Substitutions in a nanobody against a Fur family transcriptional regulator from Clostridium sardiniense

Target sequence: MDIEKILKDKNMKITKARMKILMILINEKEGMTAEELFDICRDENININLSTVYRTLDSFCDNNIIDKYLLEDGVSSYKLHSESHKHLLECDICHKEVEMPCPIGQIEELIKRQTGFTLTEHNIEIKGICEACKKTSQK

Starting nanobody, numbered sequentially along the chain: QVQLQESGGGLVQAGGSLRLSCAASGSSISLASVTWYRQAPGKQREWVATMRISGRIKYASSVEGRFTLSRDNAKNTVYLQMNSLKPEDTAVYYCNLWIGLKDYWGQGTQVTVSS

Co-folded model of the target and the binder:
């Protein structure tokens, strides 16, 4: 993973804070809180205060580099944005589960081509019937 | 290229102990989130314990208090100390590294706990 390329592709200046925080985020699968990121930076003697961590995370969210989500205790967690994140499909009839890649990148391209809009947020819920159940219901 | 080798499995009587090792090459374990999973025959893979990159460790409730994760950065190895073993701990144990947005898996090591 080329961290400098990620920042350059988003036209962001390369700073110590941005490089370090992004490095940590690509190496943690389940996401990190701002406090966890701050503690890691402090333990490594990197002079970054907590307000800089929050500003960096906000900038990464604004540039679609990371996603923000709420933990059960109300604390925000941050995870690297991935177009390869997956959705779970469950058949309405037999309840079979199948993973699929998130289609949002293709949807964004279509919307931009047809309307000129750039999406800032999406929420996709997908329901359906699996191939086996579909064949059984067809006569 | 990142490679993982699990070792330390074997046959042990209930109440006994084993220490599993996960030796890494091609990357430093200090830069990775490390997870142990296990899979018993006919069952789905079960999460056992995770050492987050921050150093915080989380355990599944079924093993908390009995299993201990640790690492030795000089040997580039993660350890799972398993004490007070029970027959239900019988499984193939897998080490997983998450680094650079990729999962890396070892081949697994068999743990068998006899009553």
């Amino acid at each position: 993973m080329d961290i400098e390329k990620i920042l350059k592709d988003k036209n962001m200046k390369i700073t110590k804070a941005r490089m370090k925080i992004l490095m940590i985020l690509i190496n943690e699968k389940e996401g990190m809180t701002a406090e966890e990121l701050f503690d890691i930076c402090r333990d490594e003697n990197i002079n970054i205060n907590l307000s800089t961590v929050y500003r960096t995370l906000d900038s990464f969210c604004d540039n679609n580099i990371i996603d923000k989500y709420l933990l059960e205790d109300g604390v925000s967690s941050y995870k690297l944005h991935s177009e390869s994140h997956k959705h779970l499909l469950e058949c309405d009839i037999c309840h079979k589960e199948v993973e699929m890649p998130c289609p949002i990148g293709q949807i964004e391209e279509l919307i931009k081509r047809q309307t000129g809009f750039t999406l800032t947020e999406h929420n996709i819920e997908i329901k359906g019937i699996c191939e086996a159940c579909k064949k059984t219901s067809q006569k | 290229q990142v490679q993982l080798q699990e070792s330390g499995g074997g046959l042990v009587q209930a109440g006994g102990s084993l220490r599993l090792s996960c030796a890494a090459s091609g990357s430093s374990i200090s830069l990775a989130s490390v997870t142990w999973y296990r899979q018993a025959p006919g069952k789905q893979r079960e999460w056992v314990a995770t050492m987050r990159i921050s150093g915080r460790i989380k355990y599944a409730s079924s093993v908390e208090g009995r299993f201990t994760l640790s690492r030795d950065n000089a040997k580039n190895t993660v350890y799972l100390q398993m004490n007070s073993l029970k027959p239900e701990d019988t499984a193939v144990y897998y080490c997983n590294l998450w680094i650079g947005l990729k999962d890396y898996w070892g081949q697994g090591t068999q743990v068998t706990v006899s009553s």

Every structure and every effect on binding described here came from computation, not from experiment.

1. In the p.Ser33Thr variant, predicted recognition of the target was essentially intact. In CDR1 of the parent (the best design so far), Ser33 hydrogen-bonded to target Glu28. Threonine, which adds a methyl group beside the hydroxyl, instead made hydrogen bonds to the target backbone at Asn27 and Lys29. This looked like an even trade of polar contacts, and serine stayed.

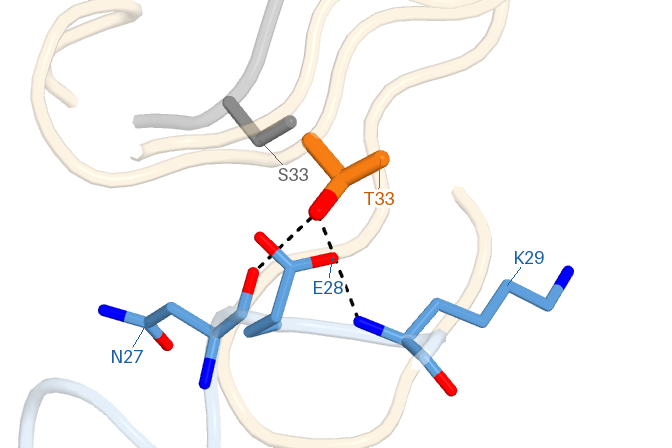
Close-up of p.Ser33Thr with target Asn27, Glu28 and Lys29, showing the old side chain in gray, the new one in orange and the target's residues in blue. Each close-up shows one of several predicted models, with close polar atoms joined by dashes; the text goes by what most predictions agree on, which may be fewer bonds.

2. Combining p.Arg52Gly and p.Gly100Asp yielded a binder predicted to grip the target about as firmly as the parent. Arg52 in CDR2 had formed salt bridges with target Glu28 and Glu36 and a hydrogen bond to the Gly31 backbone, whereas glycine only grazed Glu28. Asp100 in CDR3 kept the backbone hydrogen bond to target Asn27. New contacts from binder Ser33 to target Lys29 and binder Thr50 to target Glu30 may have offset the losses. Neither substitution was kept.

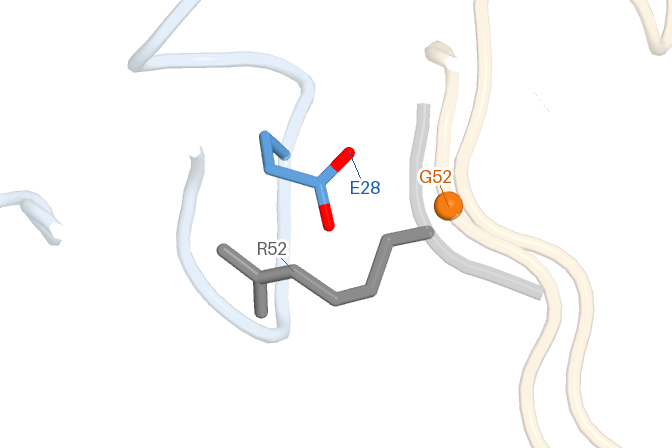
Close-up of p.Arg52Gly with target Glu28, the old binder laid onto the new pose.

3. The p.Gly100Gln variant probably bound about as strongly as the parent, going by the prediction. Glutamine retained the backbone hydrogen bond to target Asn27, rested against Met1 and Ile26, and added a main-chain hydrogen bond with Ile26. There was evidently room for a side chain here, but filling it brought no clear gain, so Gly100 remained.

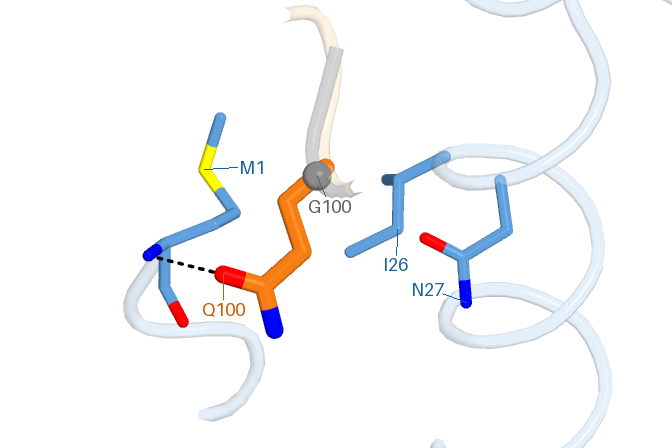
Close-up of p.Gly100Gln with target Met1, Ile26 and Asn27.

4. The double substitution p.Arg52Lys and p.Trp98Tyr was classified as affinity-enhancing in the prediction. Lys52 gave up the salt bridge to target Glu28 but still lay against it, and kept the bonds to Glu36 and the Gly31 backbone. In CDR3, Tyr98 covered target Asn27, Glu28 and Lys29 as tryptophan had, without the hydrogen bond to the Ile26 backbone. Binder Ser33, Thr50 and Ser54 gained contacts with target Asn27, Glu30 and Glu36, respectively. The smaller side chains may have let the loops settle closer, although neither substitution could be credited alone. This variant became the parent.

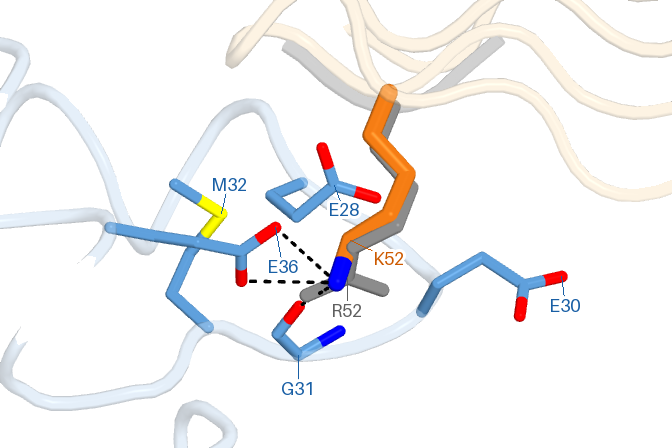
Close-up of p.Arg52Lys with target Glu28, Glu30, Gly31, Met32 and Glu36, the old binder laid onto the new pose.

5. For this binder, p.Ile53Tyr was predicted to hinder binding. Ile53 in CDR2 sat against target Asn27 and Glu28, with a backbone hydrogen bond to the latter. Tyrosine preserved all this and also reached target Ile24, Met32 and Ile40. However, binder Ser54 lost its hold on target Glu36, and binder Ser33 its hydrogen bond to target Glu28. The ring may have gained hydrophobic contact at the price of displacing its polar neighbors. Isoleucine was retained.

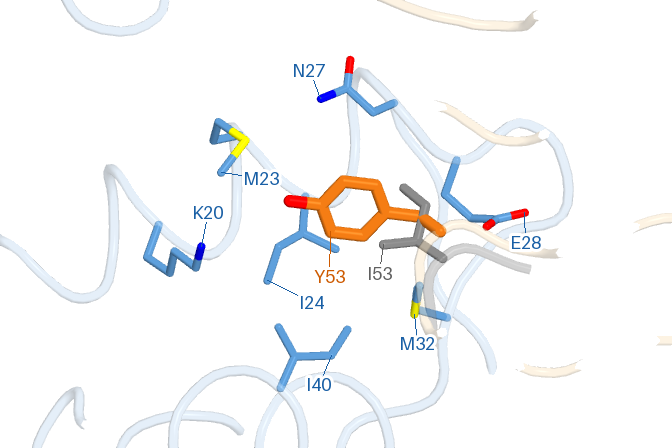
Close-up of p.Ile53Tyr with target residues including Ile24, Asn27, Glu28, Met32 and Ile40.

6. With p.Ala32Tyr and p.Leu101Phe made together, predicted binding was comparable to the parent's. Tyr32 in CDR1 lay against target Asn27, which alanine had hardly reached. Phe101 in CDR3 kept leucine's contacts with target Met1 and Leu80 but lost both the packing and the main-chain hydrogen bond at Ile26. Backbone hydrogen bonds from binder Leu31 and Ser33 to target Asn27 also disappeared. Gains and losses may have canceled, and the parent was unchanged.

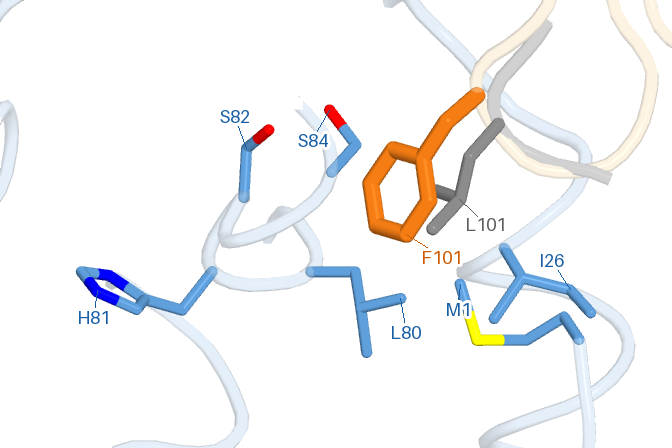
Close-up of p.Leu101Phe with target residues including Met1, Ile26 and Leu80.

7. In the p.Tyr98Leu variant, predicted recognition of the target was far poorer. Tyr98 had spread across target Asn27, Glu28 and Lys29, but with leucine the complex could not be modelled reliably, leaving no new contacts to inspect. A plausible inference is that this stretch needs a broad, flat ring, which a branched aliphatic side chain cannot supply. Tyrosine stayed.

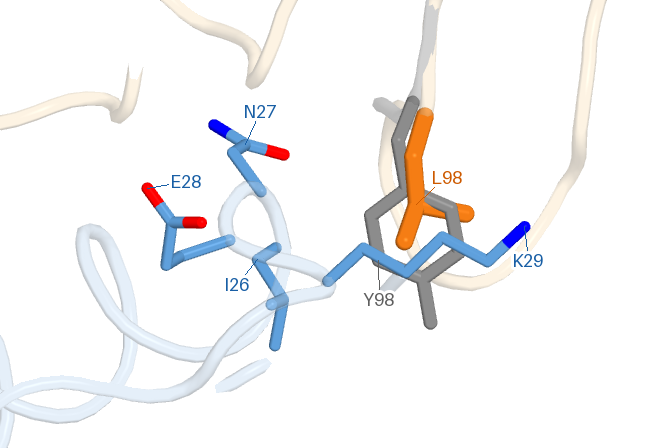
Close-up of p.Tyr98Leu with target Ile26, Asn27, Glu28 and Lys29, the variant laid onto the earlier design's pose.

8. Introducing p.Ile53His yielded a binder expected to grip the target far less firmly than the parent. No trustworthy binding arrangement emerged to compare with isoleucine's packing against target Asn27 and Glu28. Histidine is flat and fairly polar, and it may have fitted poorly in a spot bordered by target Ile24 and Ile40. The substitution was dropped.

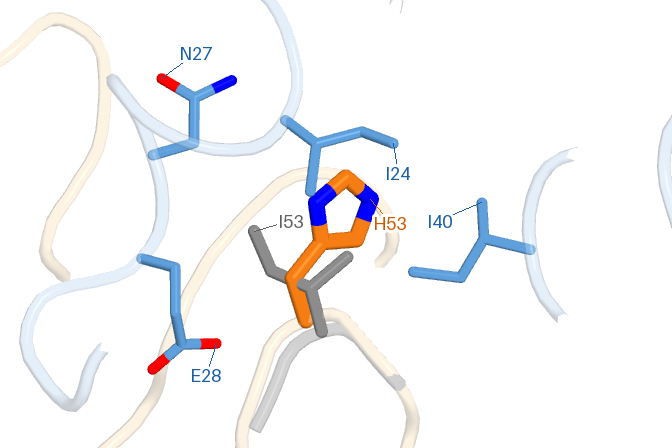
Close-up of p.Ile53His with target Ile24, Asn27, Glu28 and Ile40, the variant laid onto the earlier design's pose.

9. The p.Ser54Tyr variant probably bound much less strongly, according to the calculation. Ser54 in CDR2 had nestled against target Glu36 and hydrogen-bonded to it. Tyrosine also carries a hydroxyl, but at the far end of a bulky ring, so it was unlikely to reproduce that short-range bond. The variant's placement on the target was too uncertain to confirm this, and serine was kept.

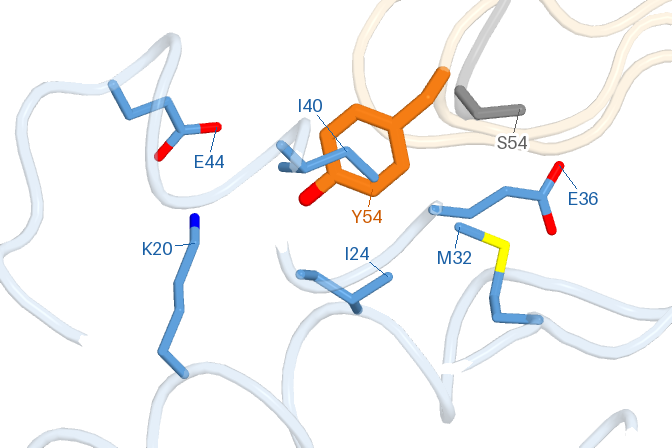
Close-up of p.Ser54Tyr with target residues including Ile24, Met32, Glu36 and Ile40, the variant laid onto the earlier design's pose.

10. The p.Tyr98Asn substitution was classed as strongly affinity-reducing in the prediction. As with leucine, no dependable model of the complex resulted. Asparagine can form hydrogen bonds, but it offers much less surface to lay over target Asn27, Glu28 and Lys29. Since tryptophan and tyrosine both supported a modelled interface, the likely requirement was a large aromatic face. The parent kept Tyr98.

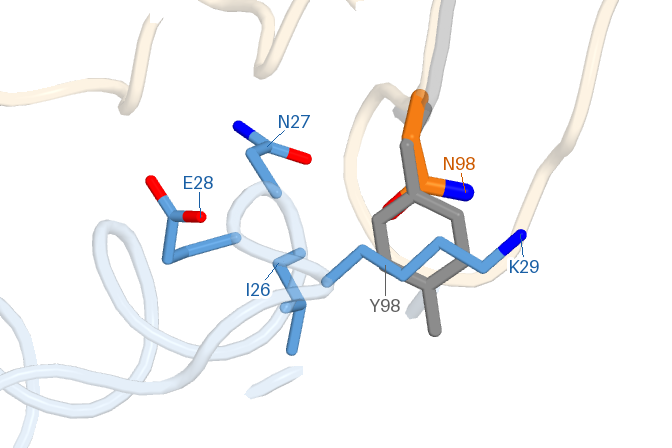
Close-up of p.Tyr98Asn with target Ile26, Asn27, Glu28 and Lys29, the variant laid onto the earlier design's pose.

11. For this binder, p.Ala32His was predicted to help binding. Where alanine had only brushed target Asn27, histidine both pressed against it and hydrogen-bonded to it, as suits a polar ring beside an amide. Binder Ser33 and framework Tyr37 gained hydrogen bonds to target Lys29, and binder Ile53 reached target Ile24. These additions apparently outweighed the lost hydrogen bonds from binder Leu31 to target Asn27 and binder Ser33 to target Glu28. This variant became the parent.

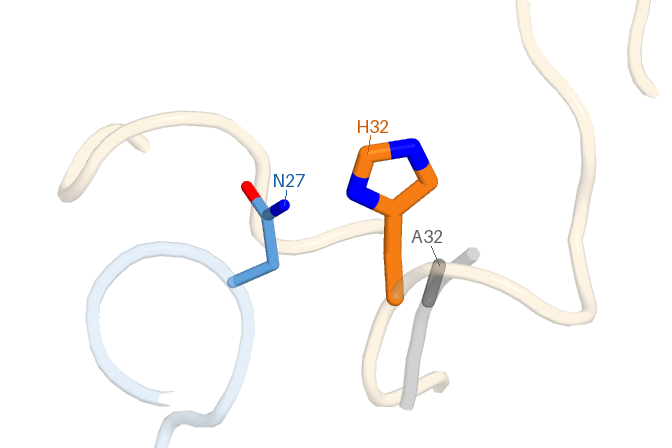
Close-up of p.Ala32His with target Asn27.

12. Once p.Ile99Lys was made, binding to the target was computed to be better. The contacts did not explain this: in CDR3, isoleucine and lysine alike merely skimmed target Ile26 and Asn27. Binder His32 even lost its hydrogen bond to target Asn27, suggesting that this bond was dispensable. A positive charge might suit the nearby acidic surface, but that is conjecture. Lys99 was carried forward into the new parent.

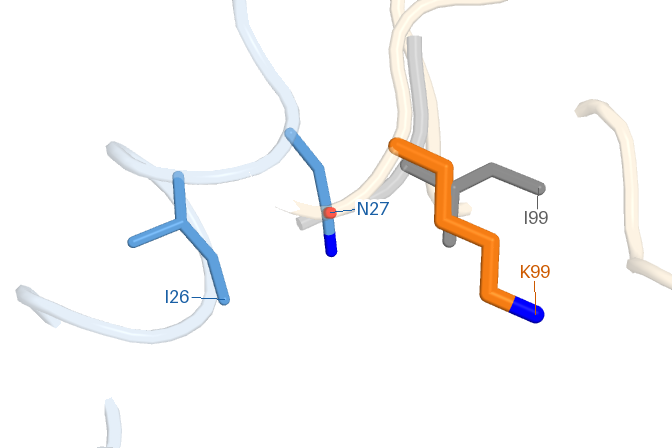
Close-up of p.Ile99Lys with target Ile26 and Asn27.

13. In the variant carrying p.Ser28Asp and p.Arg56Thr, predicted recognition of the target was about unchanged. Binder position 28 in CDR1 made no consistent contact as either residue. In CDR2, Arg56 had leaned on target Glu36 and formed a salt bridge with it, which threonine replaced with a hydrogen bond. A neutral donor seemed adequate here, perhaps because binder Lys52 still paired with that glutamate. Neither substitution was adopted.

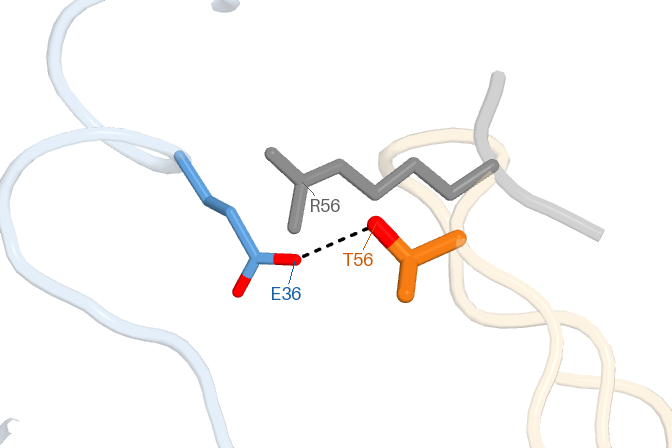
Close-up of p.Arg56Thr with target Glu36.

14. The p.Ile53Leu substitution yielded a binder predicted to grip the target less firmly than the parent. Leucine kept the contacts with target Ile24 and Asn27 and the backbone hydrogen bond to Glu28, but exchanged packing against Glu28 for packing against Ile40. The two isomers are similarly hydrophobic, which pointed to shape, particularly isoleucine's branch close to the backbone, as the important feature. Ile53 stayed.

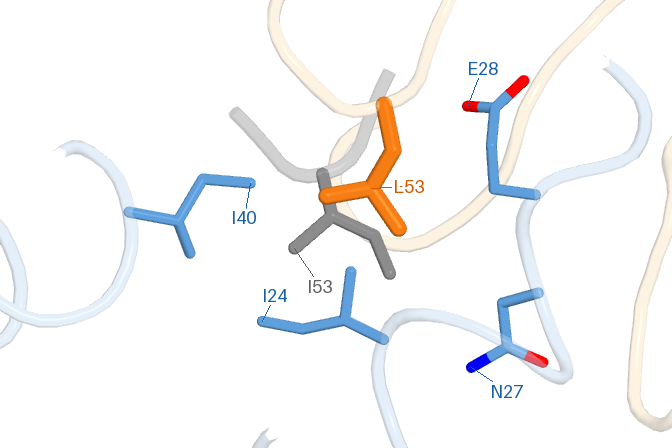
Close-up of p.Ile53Leu with target Ile24, Asn27, Glu28 and Ile40.

15. The p.Ile53His variant, now built on the parent with His32 and Lys99, was expected to bind far less strongly. This time the contacts could be examined. Histidine kept the backbone hydrogen bond to target Glu28 and lay against Ile24 and Ile40, but no longer packed against Asn27 or Glu28. Binder Ser33 and Tyr37 lost their hydrogen bonds to target Lys29, and binder Lys52 lost contact with target Glu30. As with tyrosine, a ring here seemed to unsettle the surrounding polar network, and isoleucine remained.

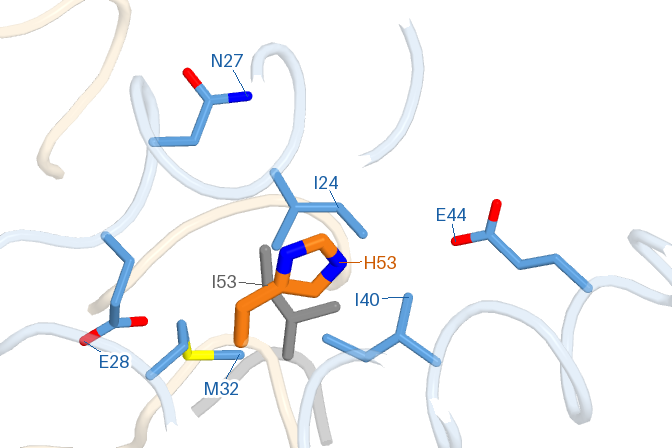
Close-up of p.Ile53His with target residues including Ile24, Asn27, Glu28 and Ile40.

The best design overall was variant 12, carrying p.Ala32His, p.Arg52Lys, p.Trp98Tyr and p.Ile99Lys. Its interface was modelled with confidence, and its predicted binding was far better than that of the starting nanobody.

Final sequence: QVQLQESGGGLVQAGGSLRLSCAASGSSISLHSVTWYRQAPGKQREWVATMKISGRIKYASSVEGRFTLSRDNAKNTVYLQMNSLKPEDTAVYYCNLYKGLKDYWGQGTQVTVSS

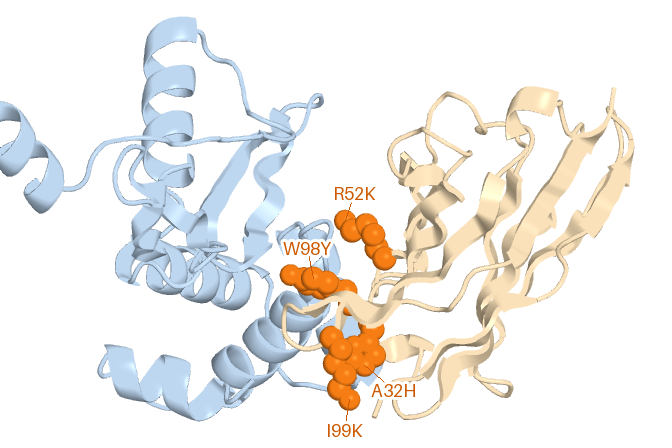
The whole final complex, with the target in pale blue, the binder in pale orange and the side chains that differ from the start as orange spheres.

The predictions favored a binder that closely followed the target from Ile26 to Gly31, where a helix runs into a charged loop. On the binder, they favored a large aromatic residue at 98 over target Asn27 to Lys29, isoleucine at 53 against target Ile24, Asn27 and Glu28, and a small hydrogen-bonding serine at 54 beside target Glu36. Histidine at 32 and lysine at 99 each improved predicted binding, the latter for unclear reasons.

Around this core, binder Lys52 and Arg56 paired with target Glu36, binder Lys58 with target Glu30, and binder Asp103 with target Lys29, while binder Leu101 covered the hydrophobic patch of target Met1, Ile26 and Leu80. Not every salt bridge appeared essential, since those from binder positions 52 and 56 were each lost in a double variant at little net cost. Binder positions 33 and 100 also tolerated the changes tried.

The predictions disfavored leucine or asparagine at binder position 98, a bulky ring at 54, and tyrosine, histidine or even leucine at 53. Each of those replacements at 53 reached toward target Ile40 and lowered predicted binding, so preserving the fit around the charged loop appeared to matter more than adding hydrophobic contact.